Target, a Dabb family protein from Betaproteobacteria: MAIKHIVLVKFNGEASEGKIAELSKAFAELQFKIKGITAFEAGVNESPEGLNRGLTHAFVMSFVDGAARDAYLPHEQHQAFVSNLKPYLDDVLVVDYSL

Starting binder, a nanobody (VHH) of 122 residues: QVQLQESGGGLVQPGGSLTLSCAASGYSLTLLTAGWFRQAPGKENEGVAAIDWDGDSTTYADSVKGRFTISRDNAKDTVYLRMNSLKPEDTAIYYCASLFFNREKYSYKMYWGQGTQVTVSS

Folding the sequences together gives this model.
């Protein structure tokens, strides 16, 4: 059924605060460009437990179903975004699950 | 708490026009990008039009280019969708969606309205 797509990242030293804001907005704006995305939120880790393994930012995107997620991954708008994001990452972790 | 309220939907004949409004209210958050989505029966939710904070950067789905116009009035926190030359294929529930930024938490969230029905039928 619905898919939750969770992306945790660690930005590198090339990523200014302004660049991070630009990339965060661009990630959210994929919702207007690619079908089947039903929700988006993002934020900075504030957990005090120290268990984030160096990942500092979370992006959470929801899809109507698995087919929508599968179409999103190779979508040219998503790939263009990934190309803009990758140079600024030290690490990334992705988890998907169905609801 | 952010609230988005759509209005302006209804029944219209092919070739007709409607203007949808989306009024935002709520806690002090920064409104960034806003837009309209639609969902026809049995179909996926699709983006129709989006407009950036400055009001100059707009995008449209290919199926509505030249027929629909998105605009915003930041003094009223309202986004509009003017729909001209309506076709039966435009029949859908139309949702307003807005991206808000929380400066204190450095967080982003897309908020959605309840939807307004647009029906284009002879």
């Amino acid at each position: 059924m619905a898919i939750k797509h969770i992306v945790l990242v660690k930005f590198n030293g090339e990523a200014s605060e302004g660049k991070i804001a630009e990339l965060s907005k661009a990630f959210a704006e994929l919702q207007f460009k690619i079908k089947g995305i039903t929700a988006f939120e993002a934020g900075v880790n504030e957990s005090p437990e120290g268990l984030n393994r160096g990942l500092t930012h979370a992006f959470v995107m929801s899809f109507v179903d698995g087919a929508a997620r599968d179409a999103y991954l190779p979508h040219e708008q998503h790939q263009a975004f990934v190309s803009n994001l990758k140079p600024y990452l030290d690490d990334v972790l992705v988890v998907d699950y169905s609801l | 708490q952010v609230q988005l309220q759509e209005s302006g939907g209804g029944l219209v004949q092919p070739g007709g026009s409607l203007t949808l409004s989306c009024a935002a209210s709520g806690y002090s958050l920064t409104l960034l990008t806003a837009g309209w989505f639609r969902q026809a029966p049995g179909k996926e939710n699709e983006g129709v039009a989006a407009i950036d904070w400055d009001g100059d950067s707009t995008t449209y789905a290919d199926s509505v280019k030249g027929r629909f116009t998105i605009s915003r009035d930041n003094a009223k926190d309202t986004v509009y969708l003017r729909m001209n030359s309506l076709k039966p294929e435009d029949t859908a529930i139309y949702y307003c969606a807005s991206l808000f930024f929380n400066r204190e938490k450095y967080s982003y969230k897309m908020y959605w309205g309840q939807g307004t029905q647009v029906t284009v039928s002879s």

The site spans a helical face of the target (E17, A21, S24, K25, A28, E29, Q31 and F32) and neighbouring strand residues (T38 and F40 to V44). Numbering runs sequentially along each chain, without an antibody numbering scheme. All structures here are predicted, and each outcome comes from comparing computed interfaces, with nothing measured.

In the starting model, the binder's CDR3 lies along the target strand, with backbone hydrogen bonds from Y108 to target A42 and from M110 to target F40, and a salt bridge from K109 to target E41. Binder T33, F37, A50 and M110 gather around target F32, while binder L32 and D52 meet target K25. This design is our first lead. Substitutions are always in the binder, and each mutant is built on the current lead and compared with it.

## Mutant 1: D56G+F101Y

D56G+F101Y is predicted to be tolerated, with little change either way. Position 56 in CDR2 loses a negative charge, and position 101 in CDR3 gains a hydroxyl. Neither engages the target consistently before or after, which probably explains the indifference. The starting design remains the lead.

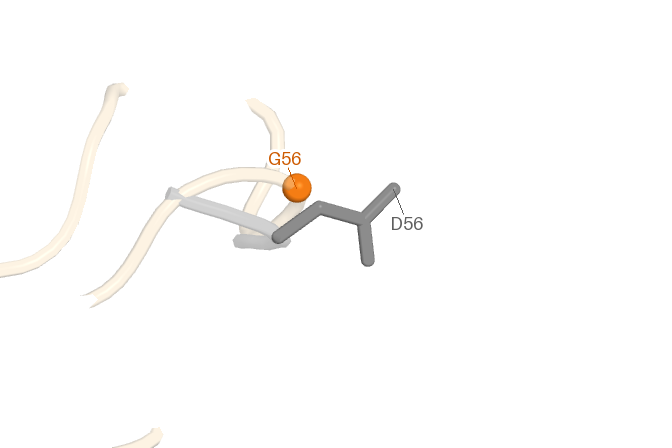
D56G, with no target residue near enough to draw; in the close-ups, old side chains are gray, new ones orange and target residues blue. Here and below, any dashes link polar atoms that lie close in one sampled model; a bond that most other predictions lack is treated as absent in the text.

## Mutant 2: L99G

For L99G in CDR3, the prediction is severely damaging. Leucine rests against target A28, whereas glycine only grazes target F32, and the binder shifts its pose. Binder F101 now meets target A21 and S24, and binder Y106 meets target I20, but Y108 loses its contacts with target S24 and A42, backbone hydrogen bond included.

A small residue such as alanine leaves room on a helix for a partner's side chain. Leucine seems to fill that room and help keep CDR3 aligned with the strand.

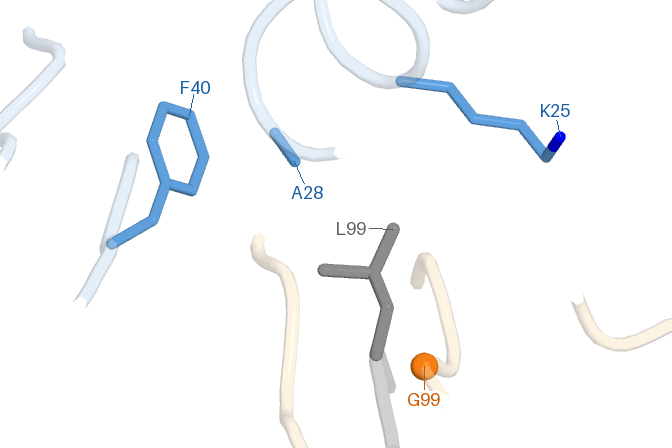
L99G beside target K25, A28 and F40.

## Mutant 3: S107D+Y108I

S107D+Y108I, also in CDR3, is predicted to be highly damaging. In the lead, S107 brushes target A42 and G43, and Y108 lies against target S24 and A42. The mutant cannot be placed reliably on the target. Isoleucine may cover too little of the tyrosine's surface, or aspartate may be unwelcome so near the strand, and the pair does not let us distinguish these explanations.

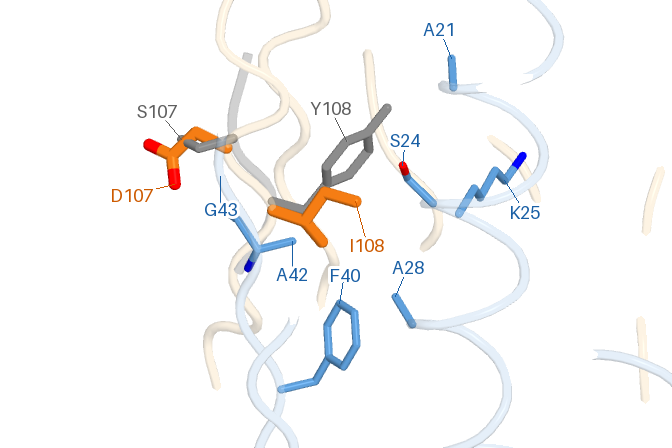
S107D+Y108I among target A21, S24, K25, A28, F40, A42 and G43.

## Mutant 4: G35T

G35T, at the end of CDR1, is predicted to do severe damage. The glycine makes only slight contact with target F32, yet with threonine no dependable binding arrangement emerges. A residue with few contacts can still matter: the absence of a side chain may be what leaves space for the target's ring.

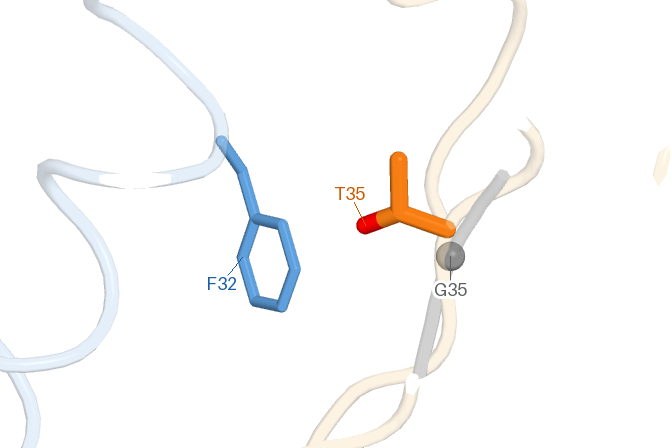
G35T next to target F32.

## Mutant 5: Y108G+M110V

The CDR3 pair Y108G+M110V is predicted to be very damaging. Glycine at 108 merely skims target F40, E41 and A42. Valine at 110 keeps the methionine's contact with target Q31 but no longer reaches target F32. Both backbone hydrogen bonds to the strand disappear, and a new contact between binder Y106 and target A21 does not compensate.

Backbone pairing evidently can depend on side chains, perhaps because they hold the loop in place. How the loss divides between the two substitutions is unknown.

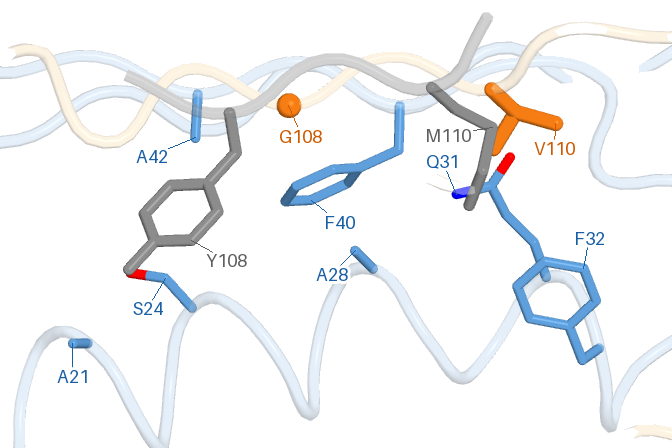
Y108G+M110V with target A21, S24, A28, Q31, F32, F40 and A42.

## Mutant 6: L99A+M110Y

With L99A+M110Y, the predicted effect is strongly damaging. The lead uses L99 to cover target A28 and M110 to cover target Q31 and F32, while the mutant has no trustworthy modelled placement. Shrinking one side chain and enlarging another does not necessarily preserve a fit, because the added volume may end up in the wrong place.

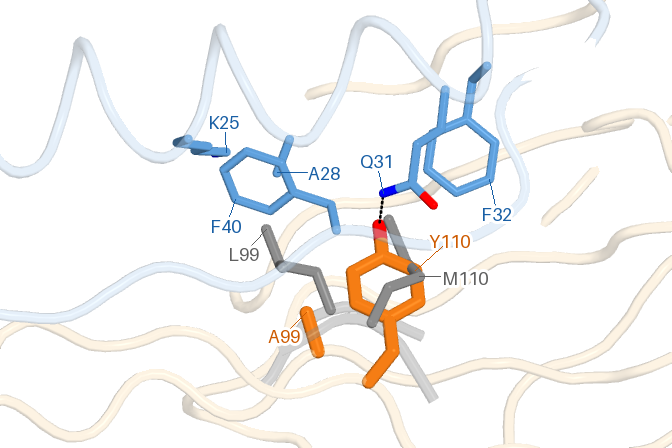
L99A+M110Y near target K25, A28, Q31, F32 and F40.

## Mutant 7: M110Y

M110Y alone is predicted to be severely damaging, again leaving the binder's position uncertain. Methionine can bend to fit against target Q31 and F32 while its backbone bonds to target F40. A broad, rigid tyrosine ring probably cannot. This substitution is enough to account for the previous result, so that mutant tells us little about L99A.

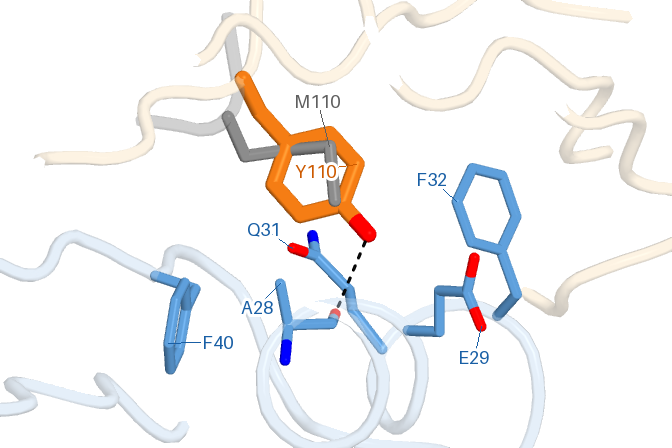
M110Y with target A28, E29, Q31, F32 and F40.

## Mutant 8: G35F

G35F comes out as highly damaging in the prediction. The new phenylalanine makes fuller contact with target F32 than glycine does, but binder T33 and M110 both lose theirs. It appears to push established partners away from the target's ring. Together with G35T, this suggests that position 35 serves best as empty space.

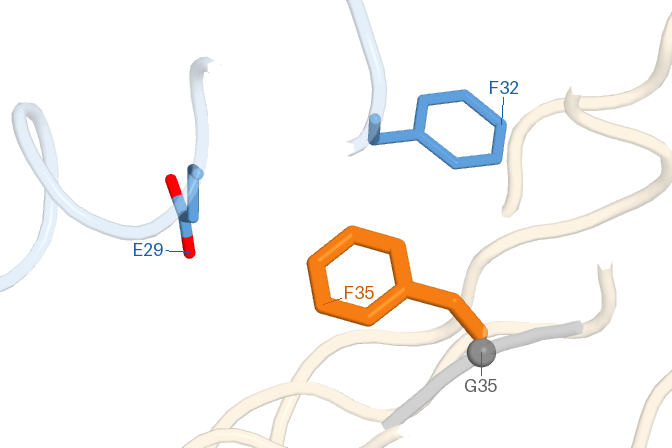
G35F beside target E29 and F32.

## Mutant 9: G55S+M110I

G55S+M110I is predicted to be advantageous. Position 55 in CDR2 stays clear of the target as either glycine or serine. Isoleucine at 110 retains the contacts with target Q31 and F32 and the backbone hydrogen bond to target F40, and now also nestles against F40. Binder Y106 picks up a contact with target V44.

A compact, branched hydrocarbon plausibly suits this spot between helix and strand, with more reach than valine and less bulk than tyrosine. The contacts point to M110I, although neither substitution is tested alone. Both are carried into the new lead.

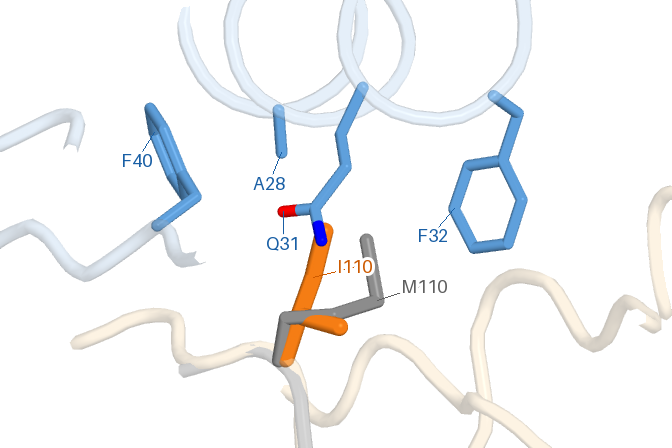
M110I against target A28, Q31, F32 and F40.

## Mutant 10: I110E

I110E is predicted to be gravely damaging. The isoleucine sits against target Q31, F32 and F40, and with glutamate the model settles on no credible complex. Burying a carboxylate beside two phenylalanines would strip away its water without supplying a positive partner, so this position probably needs to be nonpolar as well as suitably sized.

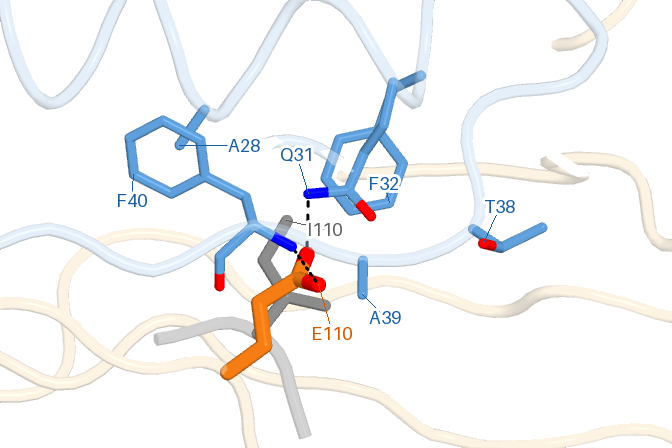
I110E among target A28, Q31, F32, T38, A39 and F40.

## Mutant 11: R103E

The CDR3 charge reversal R103E is predicted to be essentially neutral. Neither arginine nor glutamate makes a lasting contact with the target. Compare the previous mutant: the cost of a glutamate depends on its surroundings, even within one loop. The current lead keeps R103.

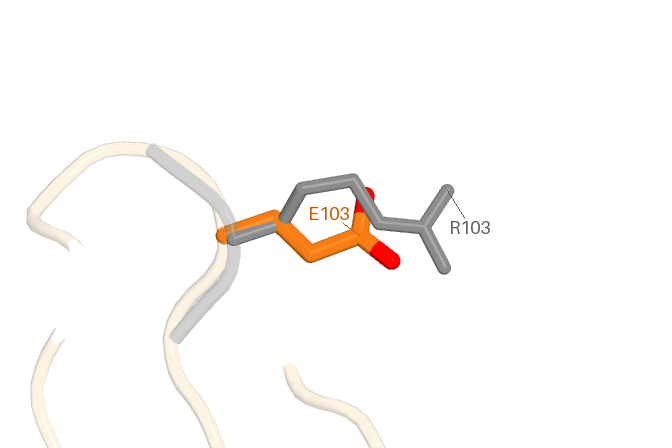
R103E, with no target residue close enough to show.

## Mutant 12: L32R+Y108W

Prediction marks L32R+Y108W as severely damaging. In the lead, L32 of CDR1 leans on target K25, and Y108 of CDR3 on target S24 and A42. The mutant finds no convincing position on the target. Arginine would bring a positive charge up to a lysine, and tryptophan might crowd the space between helix and strand. Either or both could be responsible.

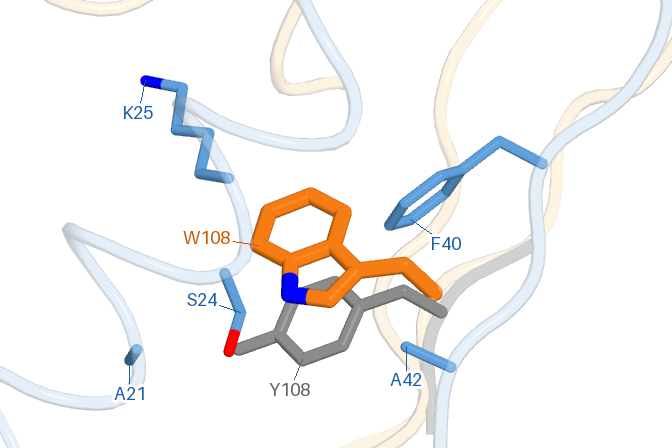
Y108W with target A21, S24, K25, F40 and A42.

## Mutant 13: L32F

L32F is predicted to be strongly damaging, and the mutant's placement is too uncertain to read contacts from. The original leucine touches target K25, whose side chain offers a stretch of hydrocarbon beneath its charged tip. Phenylalanine is also nonpolar, so hydrophobicity alone seems insufficient, and the size or flatness of the ring may be the obstacle.

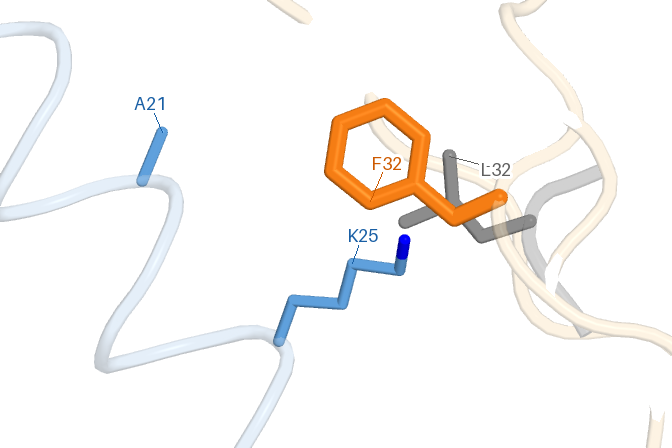
Binder L32F near target A21 and K25.

## Mutant 14: W53I

In CDR2, W53I is predicted to be advantageous. Neither tryptophan nor isoleucine holds a contact with the target, so the contacts do not explain the gain. An indirect effect on the loop is conceivable, since the adjacent binder D52 forms a salt bridge with target K25, but that is conjecture. W53I joins G55S and M110I in the current lead.

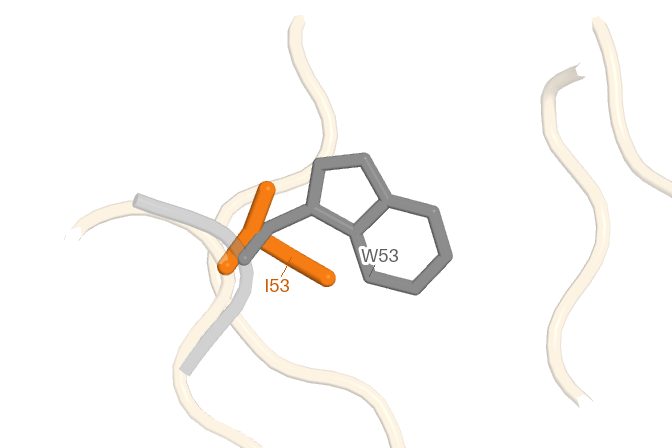
W53I, with no target residue within drawing distance.

## Mutant 15: L32K

The predicted effect of L32K is damaging, though not drastically so. Lysine still lies against target K25, as leucine does, and binder D54 gains a salt bridge to that same residue. However, binder Y108 loses its packing against target A42.

A flexible lysine may fit where phenylalanine does not, while paying for placing like charges together. The new salt bridge is not enough to offset the losses, and the lead retains leucine.

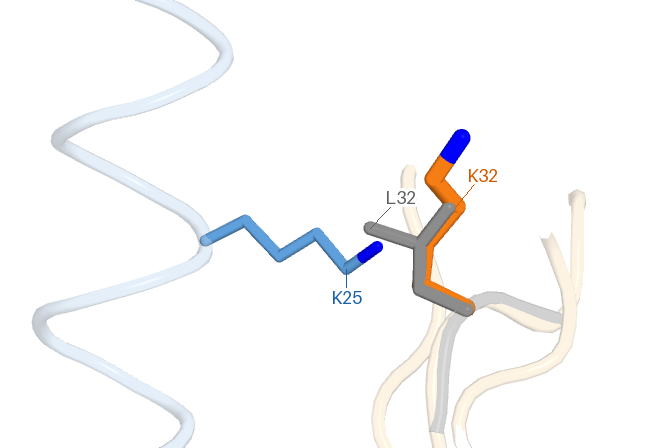
Binder L32K beside target K25.

## Mutant 16: K105T

K105T is predicted to be tolerated, without appreciable gain. This CDR3 position has no persistent partner on the target with either side chain, so shortening it and removing its charge apparently matter little. The substitution is not carried forward.

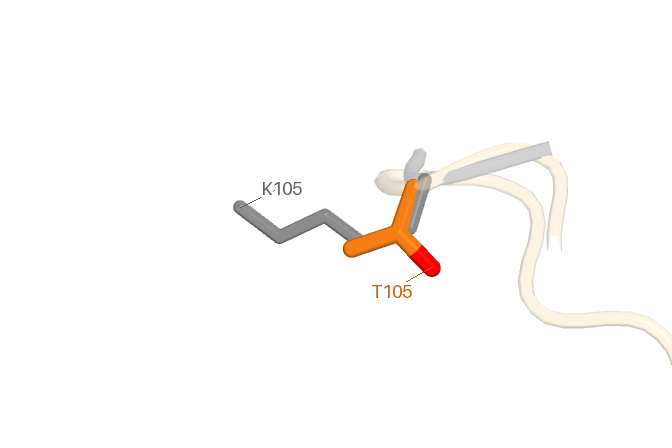
K105T, with no target residue nearby to draw.

## Mutant 17: L31Y

L31Y in CDR1 is predicted to be plainly damaging. Neither leucine nor tyrosine engages the target directly, and the differences appear elsewhere. Binder K109 loses its salt bridge to target E41, while framework E46 gains a contact and salt bridge with target K35. The larger ring may alter how the binder sits, although the contacts do not show how. Lacking a target contact does not make a position free to change.

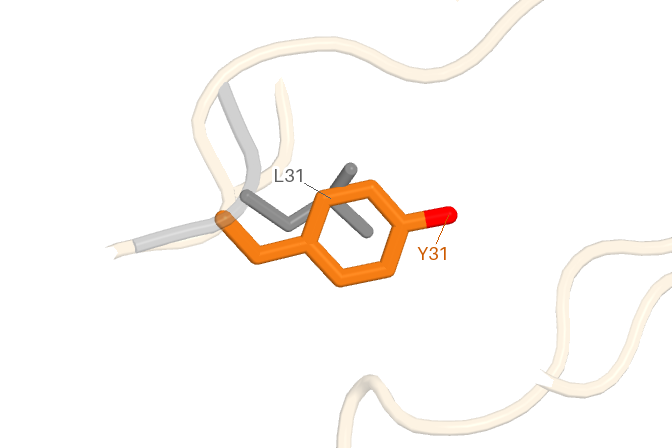
L31Y, with no target residue close enough to appear.

## Mutant 18: T33R+L99W

T33R+L99W is predicted to be very damaging, with no reliable complex obtained. In the lead, T33 of CDR1 hydrogen-bonds to target E29 and fits against both E29 and F32, while L99 of CDR3 covers target A28. Arginine might look like a natural partner for glutamate, but both replacements add considerable bulk against the helix. Crowding is a likely cause, though we cannot assign it to either one.

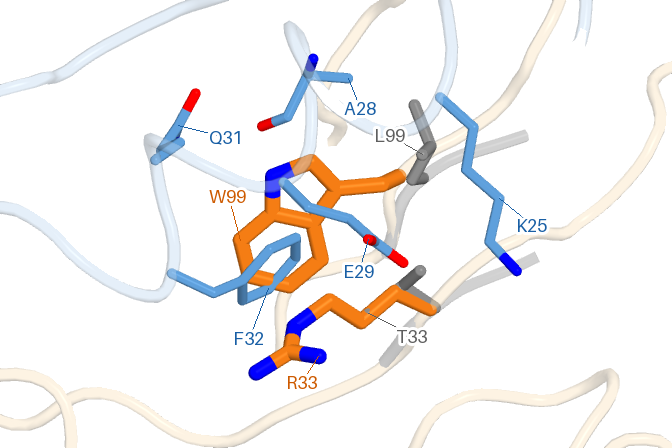
T33R+L99W laid onto the earlier design's pose, with target K25, A28, E29, Q31 and F32.

## Mutant 19: S57A+Y106D

S57A+Y106D is predicted to be tolerated, coming out about level with the current lead. Position 57 in CDR2 remains without a regular target contact. In CDR3, Y106 lightly touches target E17, G43 and V44, and the aspartate sits against V44. This edge of the site seems to accept quite different side chains. Neither substitution is kept.

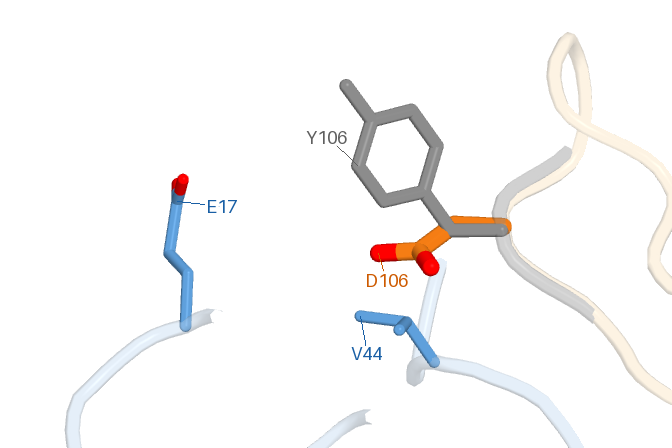
Y106D with target E17 and V44.

## The resulting design

The best design overall carries W53I+G55S+M110I: QVQLQESGGGLVQPGGSLTLSCAASGYSLTLLTAGWFRQAPGKENEGVAAIDIDSDSTTYADSVKGRFTISRDNAKDTVYLRMNSLKPEDTAIYYCASLFFNREKYSYKIYWGQGTQVTVSS

Its interface is confidently modelled and is predicted to be far better than that of the starting design. Whether it really binds is unknown.

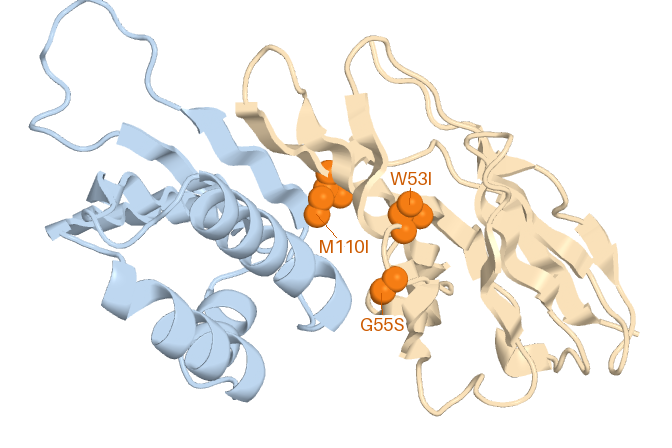
The whole final complex, with the target pale blue, the binder pale orange and the side chains that differ from the start as orange spheres.

## What this target wants

The predictions favor a binder that pairs its CDR3 backbone with target F40 and A42 while fitting closely against the neighbouring helix. Position 110 needs a medium-sized nonpolar side chain, and isoleucine in the final model touches target A28, Q31, F32 and F40. Tyrosine and glutamate are strongly disfavored there. Leucine suits position 99, over target A28, and position 32, against target K25. Tyrosine is the supported choice at 108, though its replacements are only tested alongside other substitutions.

Around target F32, the favored arrangement has binder T33, F37 and A50 making contact and G35 leaving room. The final model also retains salt bridges from binder D52 to target K25 and from binder K109 to target E41, with hydrogen bonds from binder T33 to target E29 and from binder W112 to the backbone of target T38. D52, K109 and W112 are never varied, so their importance is untested.

Away from the core, the predictions favor isoleucine over tryptophan at binder position 53 and leucine over tyrosine at 31, and they accept the changes tried at 56, 57, 101, 103, 105 and 106. Above all, they argue against removing the leucine at 99, filling the space at 35, or bringing an aromatic ring or a charge to 32 or 110.